Researcher: The target is a PilZ domain-containing protein from unclassified Gammaproteobacteria, possibly just one domain of it, and the binder is an 82-residue minibinder.
Target sequence: MPATPGVQRQIAFVSTLPAEHYHQLELLLFFNGRQDRVRNGIVTAIDRYGPPEILVEGKTLRVRVAGPTEAQCLFAIEREGKASRPIGVILYLRDSFERITVLHLVIDEAYAAGGPRARYNLLLRLVQAVRRVARCTSGIRHVELLYSQHRPRAAFA
Starting design: MATVEAEYNPKKRRLQLIYEEGKRIIYVSLHFTQTGRYAIVIMYEGEKVALGSFKVEELKKNAKTPEELVKYLYEKLKPQLQ

Backbone model:
Amino acid sequence: MPATPGVQRQIAFVSTLPAEHYHQLELLLFFNGRQDRVRNGIVTAIDRYGPPEILVEGKTLRVRVAGPTEAQCLFAIEREGKASRPIGVILYLRDSFERITVLHLVIDEAYAAGGPRARYNLLLRLVQAVRRVARCTSGIRHVELLYSQHRPRAAFA
Amino acid sequence: MATVEAEYNPKKRRLQLIYEEGKRIIYVSLHFTQTGRYAIVIMYEGEKVALGSFKVEELKKNAKTPEELVKYLYEKLKPQLQ
């Protein structure tokens, strides 16, 4: 008897997320451990553009920043049979004629380095998805992650 | 000898705390989510910064004053501040 294939795990990248995933998205976005590599970038993004917010639009979800700047997002969704869950979010904006800047980048711990699903290279794939957007956008010359830009400053003085 | 100043900006849903004890100064910003269930916390001490997210319910359970809140958050975030 040939082995029956199990339910295959597939990853899809989408611009909106069904509203039933609201709590899963909150946990992914705000309570995802091991973000040490991007911490300074996230702090810089919050200081400059405001914190991330979940925007509910009818039956779908998006992530934006709280300030006036318009940002865009992509979600990674893990699909396994009829079940799905969000496993990654990348939030980005065009902050100059030539540049797209990644404001927030988070993935599920199972997909992070050292996790059981690290082989899927999810972090790299999310960045590559934004680079595809950049290549299709007139005038853009590079995609930048904030964690390499500035040292934090005292917030109130 | 410790003092804590607190300021809430309802437009930004942001609580700012300044903890001062002698020469030691700790700045904390709490950014509450739209539902009010979570807070994103940024803590500065000197040139070092820490970042974490907390359930508001956890914060209320473990801190009744601004001083207690800063101390609680510091114990949770100090590995990032060294």

Modeller: Structures and rankings here are all computed; no binding has been measured. PilZ domains are best known for binding the signalling molecule cyclic di-GMP.

Researcher: Where does the binder sit?

Modeller: Mostly on two target helices. One carries Glu26, Leu27 and Phe30, running into a loop at Phe31; the other carries Arg39, Ile42, Val43, Ile46 and Asp47. Target Glu53 and Ile54 form a strand at one side, and Phe156 lies in a loop near the chain's end. The binder covers this with strands 2 to 5. Its Ile40, Ile42 and Leu51 pack on greasy helix residues, while Arg13 pairs with target Glu53, Arg37 with Glu26, and Tyr44 hydrogen-bonds to Asp47.

Researcher: Start with Ser29Thr, on binder strand 3. How does it compare with the starting design?

Modeller: It ranks far higher and becomes the baseline. The direct contacts hardly explain that: residue 29 only brushes target Phe156 before and after. Nearby, binder Tyr27 gains packing on target Arg153. Threonine's branched side chain generally suits a strand, so a steadier binder is one possible reason.

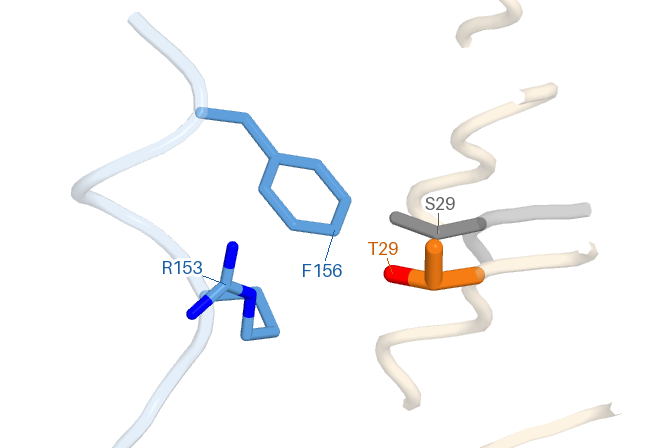
Ser29Thr, with the old side chain in gray, the new one in orange and the target's Arg153 and Phe156 in blue. These views use one predicted model apiece and draw its polar contacts as dashes; a bond that most other predictions lack is treated as absent in the text.

Researcher: Next, Glu47Asp, in a binder loop.

Modeller: This one ranks level with the baseline, which stays. Glu47's backbone hydrogen-bonds to target His150; Asp47 has no steady target contact, and Tyr27 loses Arg153. Aspartate is shorter but keeps the negative charge, which may be why so little changes.

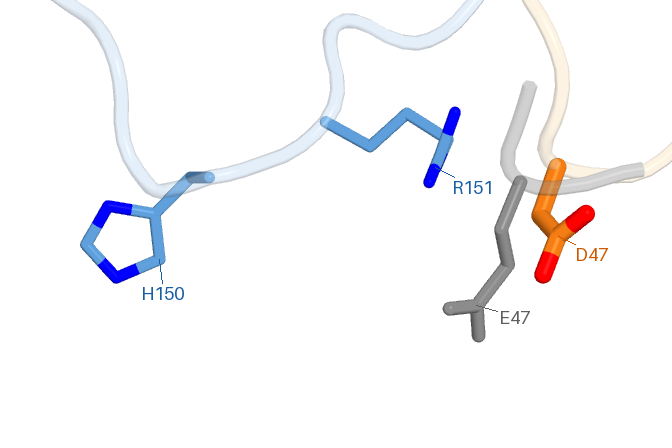
Glu47Asp, near the target's His150 and Arg151.

Researcher: Then Tyr38Asn, on strand 4.

Modeller: No real change in rank, so the baseline is kept. Tyr38 packs on target Glu26 and Leu27. Asn38 hydrogen-bonds to Glu26 instead and packs on Phe31. Elsewhere, Tyr44 gains Pro152 and Tyr27 loses Arg153. A polar contact probably makes up for the lost ring.

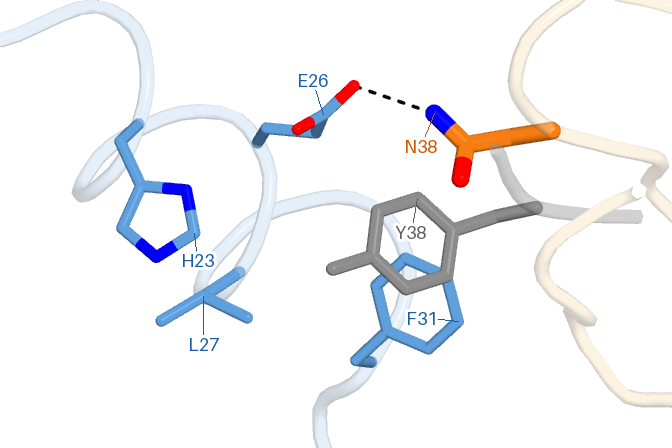
Tyr38Asn, with the target's His23, Glu26, Leu27 and Phe31.

Researcher: What about Ala2Pro, in the loop at the start of the binder?

Modeller: It ranks about equal, and the baseline stands. Neither residue touches the target steadily, which fits a neutral result. The modelled contacts shift only at a distance: Tyr44 picks up Pro152 and Tyr27 drops Arg153.

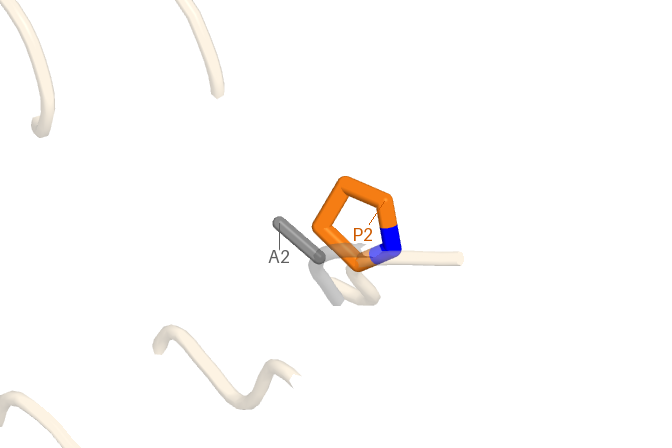
Ala2Pro, with no target residue close enough to be drawn.

Researcher: Tyr27Phe, on strand 3, removes a single hydroxyl. What happens?

Modeller: The design ranks lower, and the baseline stays. Tyr27 packs on target Arg153 and Phe156; Phe27 keeps Phe156 but trades Arg153 for Ala154. Losing Arg153 can't be the whole story, since designs that lose it elsewhere hold level. The missing polar hydroxyl may matter, although no hydrogen bond from it to the target is seen.

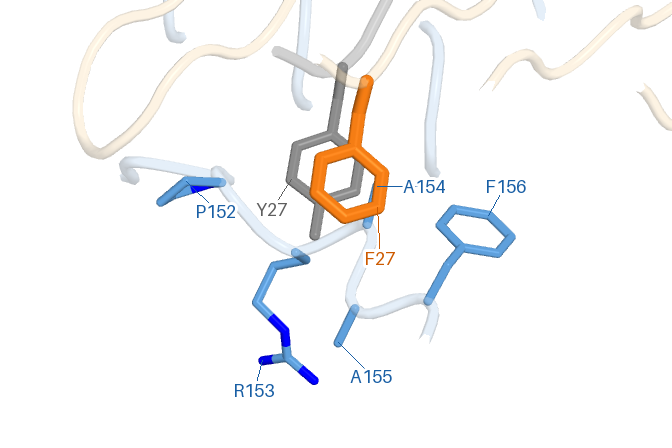
Tyr27Phe, with the target's Pro152, Arg153, Ala154, Ala155 and Phe156.

Researcher: Now Leu51Ser, on strand 5.

Modeller: Far lower, so it is dropped. Leu51 packs on target Arg39, Ile42 and Val43, in the middle of the second helix. With Ser51 the prediction no longer settles on a trustworthy placement, so there are no new contacts to read. A small polar side chain is probably a poor filler for such a greasy spot.

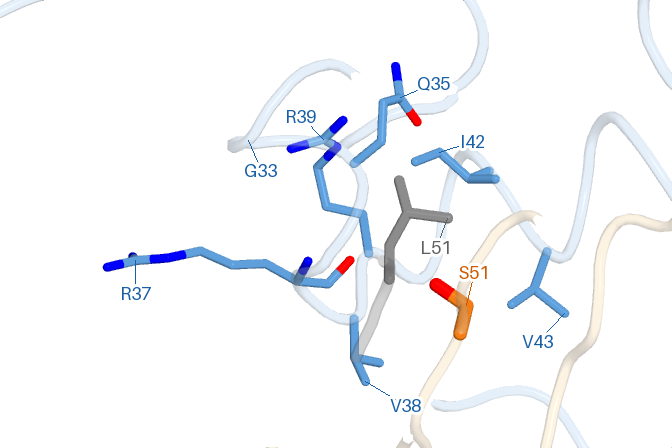
Leu51Ser, with the target's Gly33, Gln35, Arg37, Val38, Arg39, Ile42 and Val43.

Researcher: Three at once: Glu7Asp/Tyr38Phe/Val49Ala, on strands 1, 4 and 5.

Modeller: Together they rank lower, and the baseline holds. Residue 7 has no steady target contact either way. Phe38 keeps Glu26 and Leu27 and adds Phe31, whereas Ala49 loses Val49's packing on target Val43 and only grazes Arg39. Alanine's small size is a plausible weakness, but the three mutations can't be separated here.

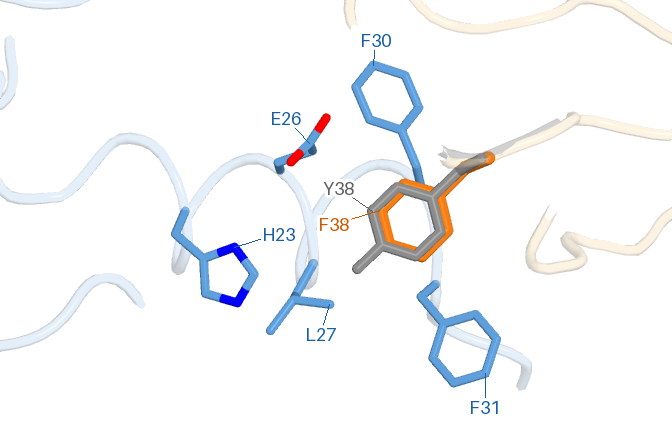
Tyr38Phe from the triple design, with the target's His23, Glu26, Leu27, Phe30 and Phe31.

Researcher: Back to the loop, with Glu47Tyr.

Modeller: It ranks lower and isn't carried forward. The contact changes match those of Glu47Asp: the backbone hydrogen bond to target His150 goes, as does Tyr27's packing on Arg153. Since aspartate holds level with the same losses, they don't account for the drop. What tyrosine lacks is the negative charge, which may be what counts.

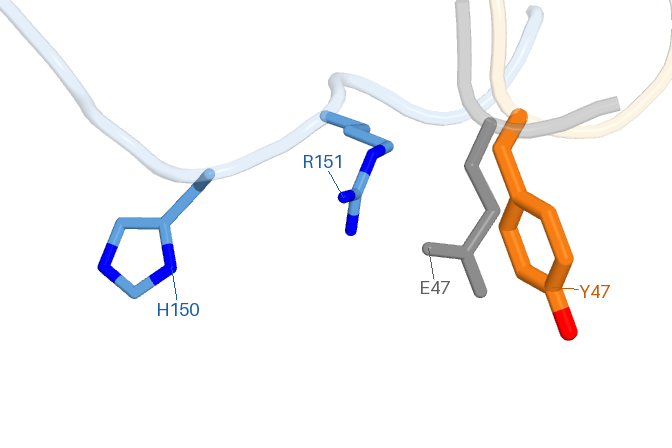
Glu47Tyr, near the target's His150 and Arg151.

Researcher: Thr33Ser, in the loop after strand 3?

Modeller: That ranks higher and is the new baseline, on top of Ser29Thr. Thr33 packs on target Phe30. Ser33 keeps that contact, and also packs on Glu26 and hydrogen-bonds to it. Around it, Tyr38 gains Phe30, Ile40 gains Ile46, and Ser53's hydrogen bond moves from the backbone of Phe30 to that of Asn32. The smaller serine may simply sit more easily beside Glu26.

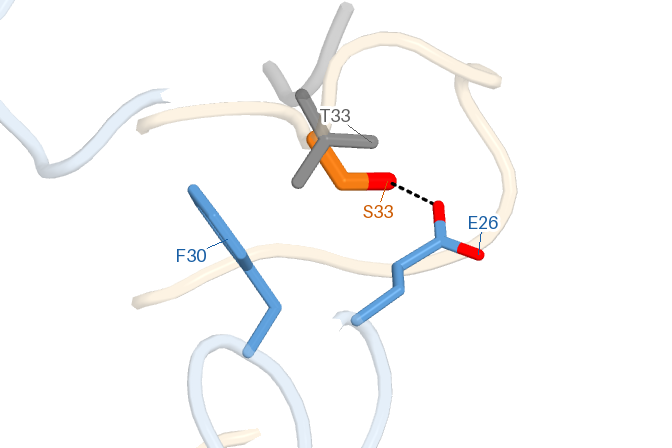
Thr33Ser, with the target's Glu26 and Phe30.

Researcher: Another triple: Phe32Asp/Gln34Phe/Ser53Lys, on strand 3, the loop after it, and strand 5.

Modeller: This design ranks far lower and the baseline stays. No dependable placement comes out of the prediction, so only the old contacts can be discussed. Phe32 merely brushes target Phe30. Gln34 packs on Glu53 and its side chain hydrogen-bonds to the backbone of Ile54, while Ser53 packs on Phe31 and Asn32 and hydrogen-bonds to Asn32's backbone. Phenylalanine's side chain can't replace glutamine's hydrogen bond, which may contribute, but the blame can't be divided.

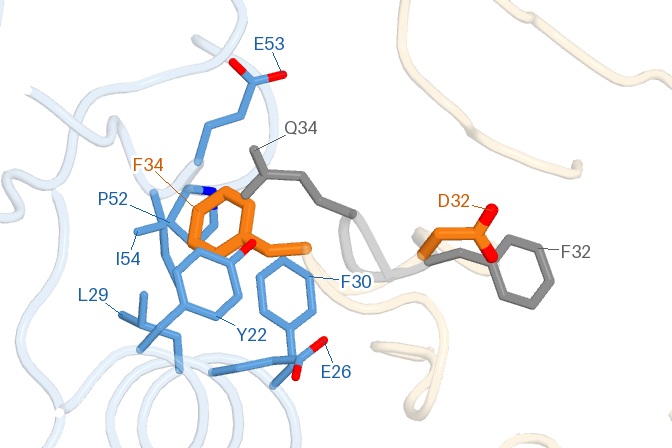
Phe32Asp and Gln34Phe, with the variant laid onto the earlier design's pose, near the target's Tyr22, Glu26, Leu29, Phe30, Pro52, Glu53 and Ile54.

Researcher: Ile40Gln, on strand 4.

Modeller: Far lower again, and the baseline is unchanged. Ile40 packs on target Phe30 and Ile46. Gln40 stays against Phe30 and gains a hydrogen bond to the backbone of Leu29, but gives up Ile46. The extra hydrogen bond evidently doesn't rescue the design; a polar side chain is likely a bad match for this greasy patch.

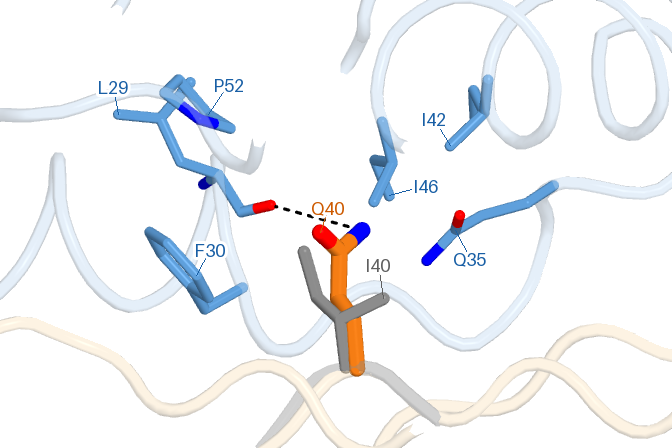
Ile40Gln, with the target's Leu29, Phe30, Gln35, Ile42, Ile46 and Pro52.

Researcher: And Gln34Lys, taken alone?

Modeller: It ranks lower, so the baseline remains. The whole binder shifts in the model. Lys34 has no steady target contact, losing both Glu53 and the backbone of Ile54, and Ser33 loses its contacts with Glu26. New contacts appear, such as Ile40 on Pro52, without making up the difference. Lysine's charge might have been expected to attract Glu53, yet no such pairing forms; glutamine's neutral, polar end seems the better match.

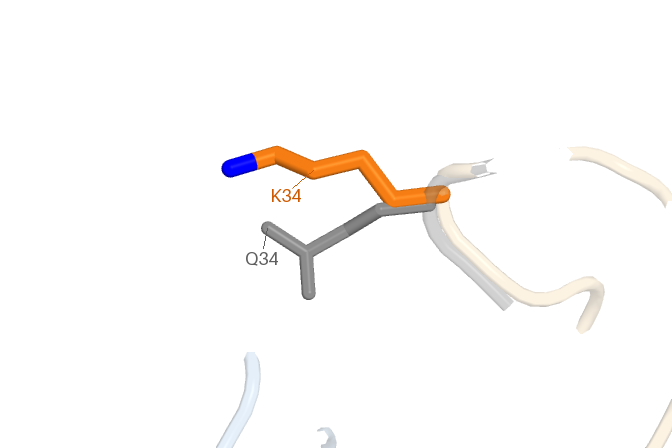
Gln34Lys, with the old binder laid onto the new pose and no target residue close enough to be drawn.

Researcher: Gln16Arg, on strand 2.

Modeller: The design ranks higher and becomes the baseline, now with Ser29Thr, Thr33Ser and Gln16Arg. The contacts don't say why: Gln16 packs on target Phe156, and Arg16 shows no steady target contact in this model.

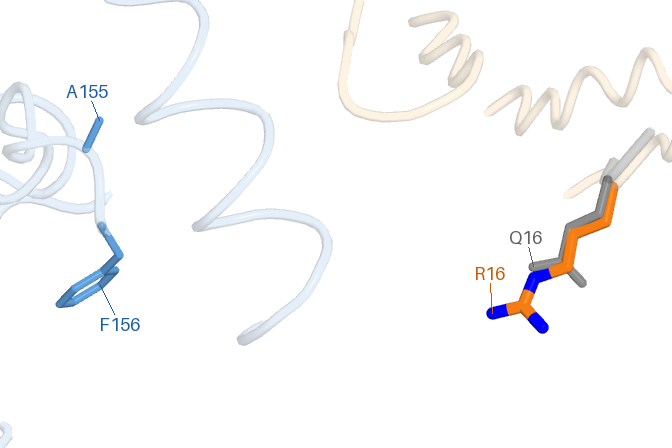
Gln16Arg, with the target's Ala155 and Phe156.

Researcher: Tyr38Asn on this newer baseline?

Modeller: Here it ranks far lower and is left out, though the same mutation was neutral earlier. Tyr38 now packs on target His23, Glu26, Leu27, Phe30 and Phe31. Asn38 keeps only Phe31 and a hydrogen bond to Glu26. Ser33 also loses its contacts with Glu26 and Phe30. The smaller side chain probably gives up more here than it did before.

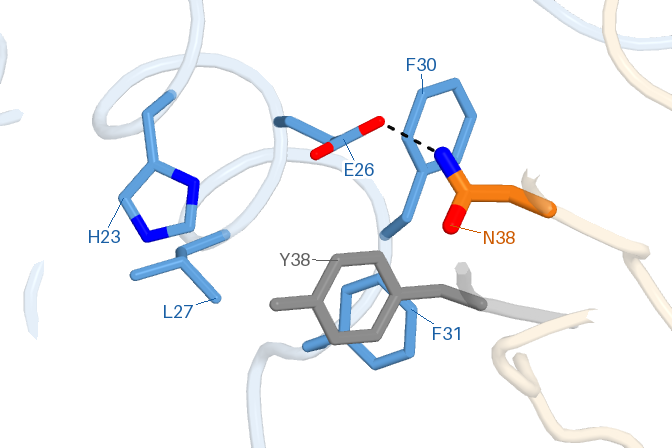
Tyr38Asn on the newer baseline, with the target's His23, Glu26, Leu27, Phe30 and Phe31.

Researcher: Now Ala2Pro/Arg24Glu/Tyr38Asn, at the first loop, strand 3 and strand 4.

Modeller: The combination ranks higher, and all three mutations enter the baseline. Residues 2 and 24 have no steady target contact before or after. Asn38 hydrogen-bonds to target Glu26 and packs on Phe30 and Phe31, and this time Ser33 keeps its place. Arg37 loses its salt bridge with Glu26, but the backbone of Thr35 now hydrogen-bonds there, and Leu51 gains Gln35. Tyr38Asn alone ranks far lower, so its partners must matter, but nothing shows which one, or how.

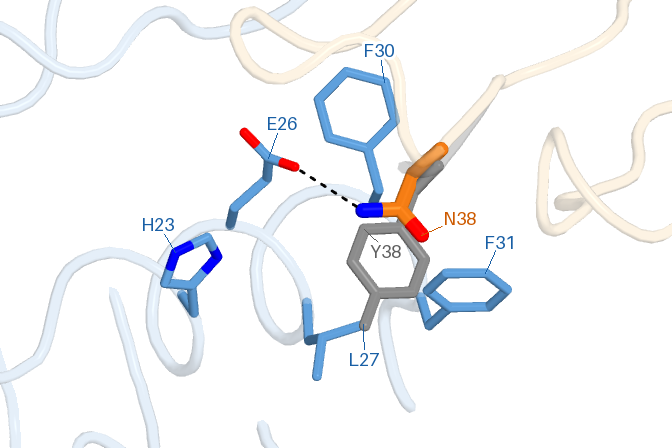
Tyr38Asn from the triple design, with the target's His23, Glu26, Leu27, Phe30 and Phe31.

Researcher: Arg13Glu/Phe32His/Val49Leu, on strands 2, 3 and 5.

Modeller: It ranks far lower; the baseline stays. The binder shifts, and Arg13's salt bridge with target Glu53 is gone. Lys12 and Arg14 form new ones with Asp47, Leu49 packs on Arg39 and Val43, and Ser33 leaves Glu26 and Phe30 for Glu53. Putting a negative Glu13 near Glu53 is a likely problem, though the other two mutations may share the blame.

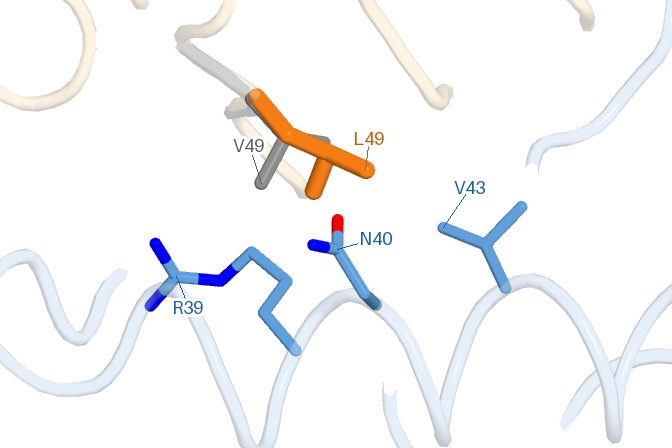
Val49Leu from the triple design, with the old binder laid onto the new pose, near the target's Arg39, Asn40 and Val43.

Researcher: Phe32Leu/Val49Tyr/Leu51Tyr, on strands 3 and 5.

Modeller: Far lower, and not kept. Tyr49 actually gains contacts, packing on target Arg39, Asn40, Val43 and Pro152 and hydrogen-bonding to Asn40. Tyr51 holds Arg39, Ile42 and Val43 but loses Gln35, and Ser33 loses Glu26 and Phe30. Two bulky rings may crowd this face, though the design doesn't isolate either one. More contact clearly isn't always a better prediction.

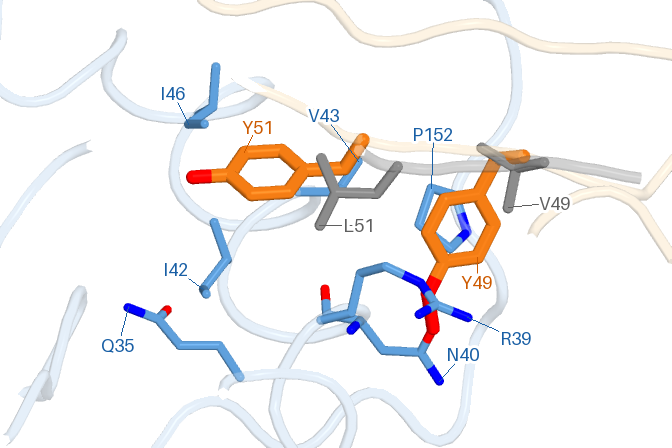
Val49Tyr and Leu51Tyr, with the target's Gln35, Arg39, Asn40, Ile42, Val43, Ile46 and Pro152.

Researcher: Ser53Val, on strand 5?

Modeller: It ranks far lower, leaving the baseline as it was. Ser53 hydrogen-bonds to the backbone of target Phe30 and to Gln35, and packs on Phe31. Val53 packs on Glu26 and Phe30 instead, the binder shifts, and Ser33 loses both of those residues. Valine's side chain can't hydrogen-bond, which probably explains much of the fall.

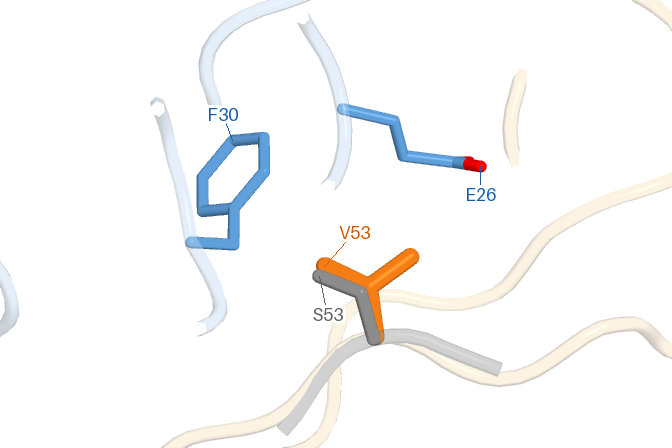
Ser53Val, with the old binder laid onto the new pose, near the target's Glu26 and Phe30.

Researcher: Which design finishes on top?

Modeller: The baseline carrying Ala2Pro/Gln16Arg/Arg24Glu/Ser29Thr/Thr33Ser/Tyr38Asn. It ranks far higher than the starting design, and its interface is predicted with confidence. Arg16 does pack on target Phe156 in this final model.
Final design: MPTVEAEYNPKKRRLRLIYEEGKEIIYVTLHFSQTGRNAIVIMYEGEKVALGSFKVEELKKNAKTPEELVKYLYEKLKPQLQ

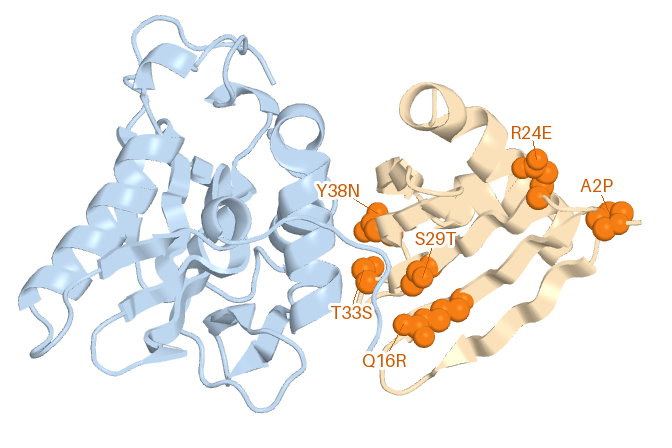
The whole final complex, target in pale blue and binder in pale orange, with the side chains that differ from the start shown as orange spheres.

Researcher: So what does this target want from a binder?

Modeller: The predictions favor a greasy centre with precise polar contacts around it. At 40 and 51, keep isoleucine and leucine against the target's Phe30, Ile42, Val43 and Ile46: a polar swap at either ranks far lower. Ile42 packs on the same helix but is untested. Val49 looks worth keeping, but alanine, leucine and tyrosine were each tried there only alongside other mutations.

Around that centre, small or neutral polar side chains do well. Ser33 reaches Glu26, Ser53 hydrogen-bonds near Phe30, and Gln34 holds the strand at Glu53 and Ile54. Avoid valine at 53 and lysine at 34. Arg13 suits Glu53 by charge, though reversing it was tested only in a group.

Researcher: And position 38?

Modeller: It depends on the company. Asparagine is neutral in one background, far lower in another, and part of a gain with Ala2Pro and Arg24Glu, so test it in context. At 27, tyrosine is favored over phenylalanine; at 47, aspartate is tolerated and tyrosine is not. Ser29Thr and Gln16Arg both help in the predictions without clear contacts to explain it, a reminder that a contact list is only part of the picture.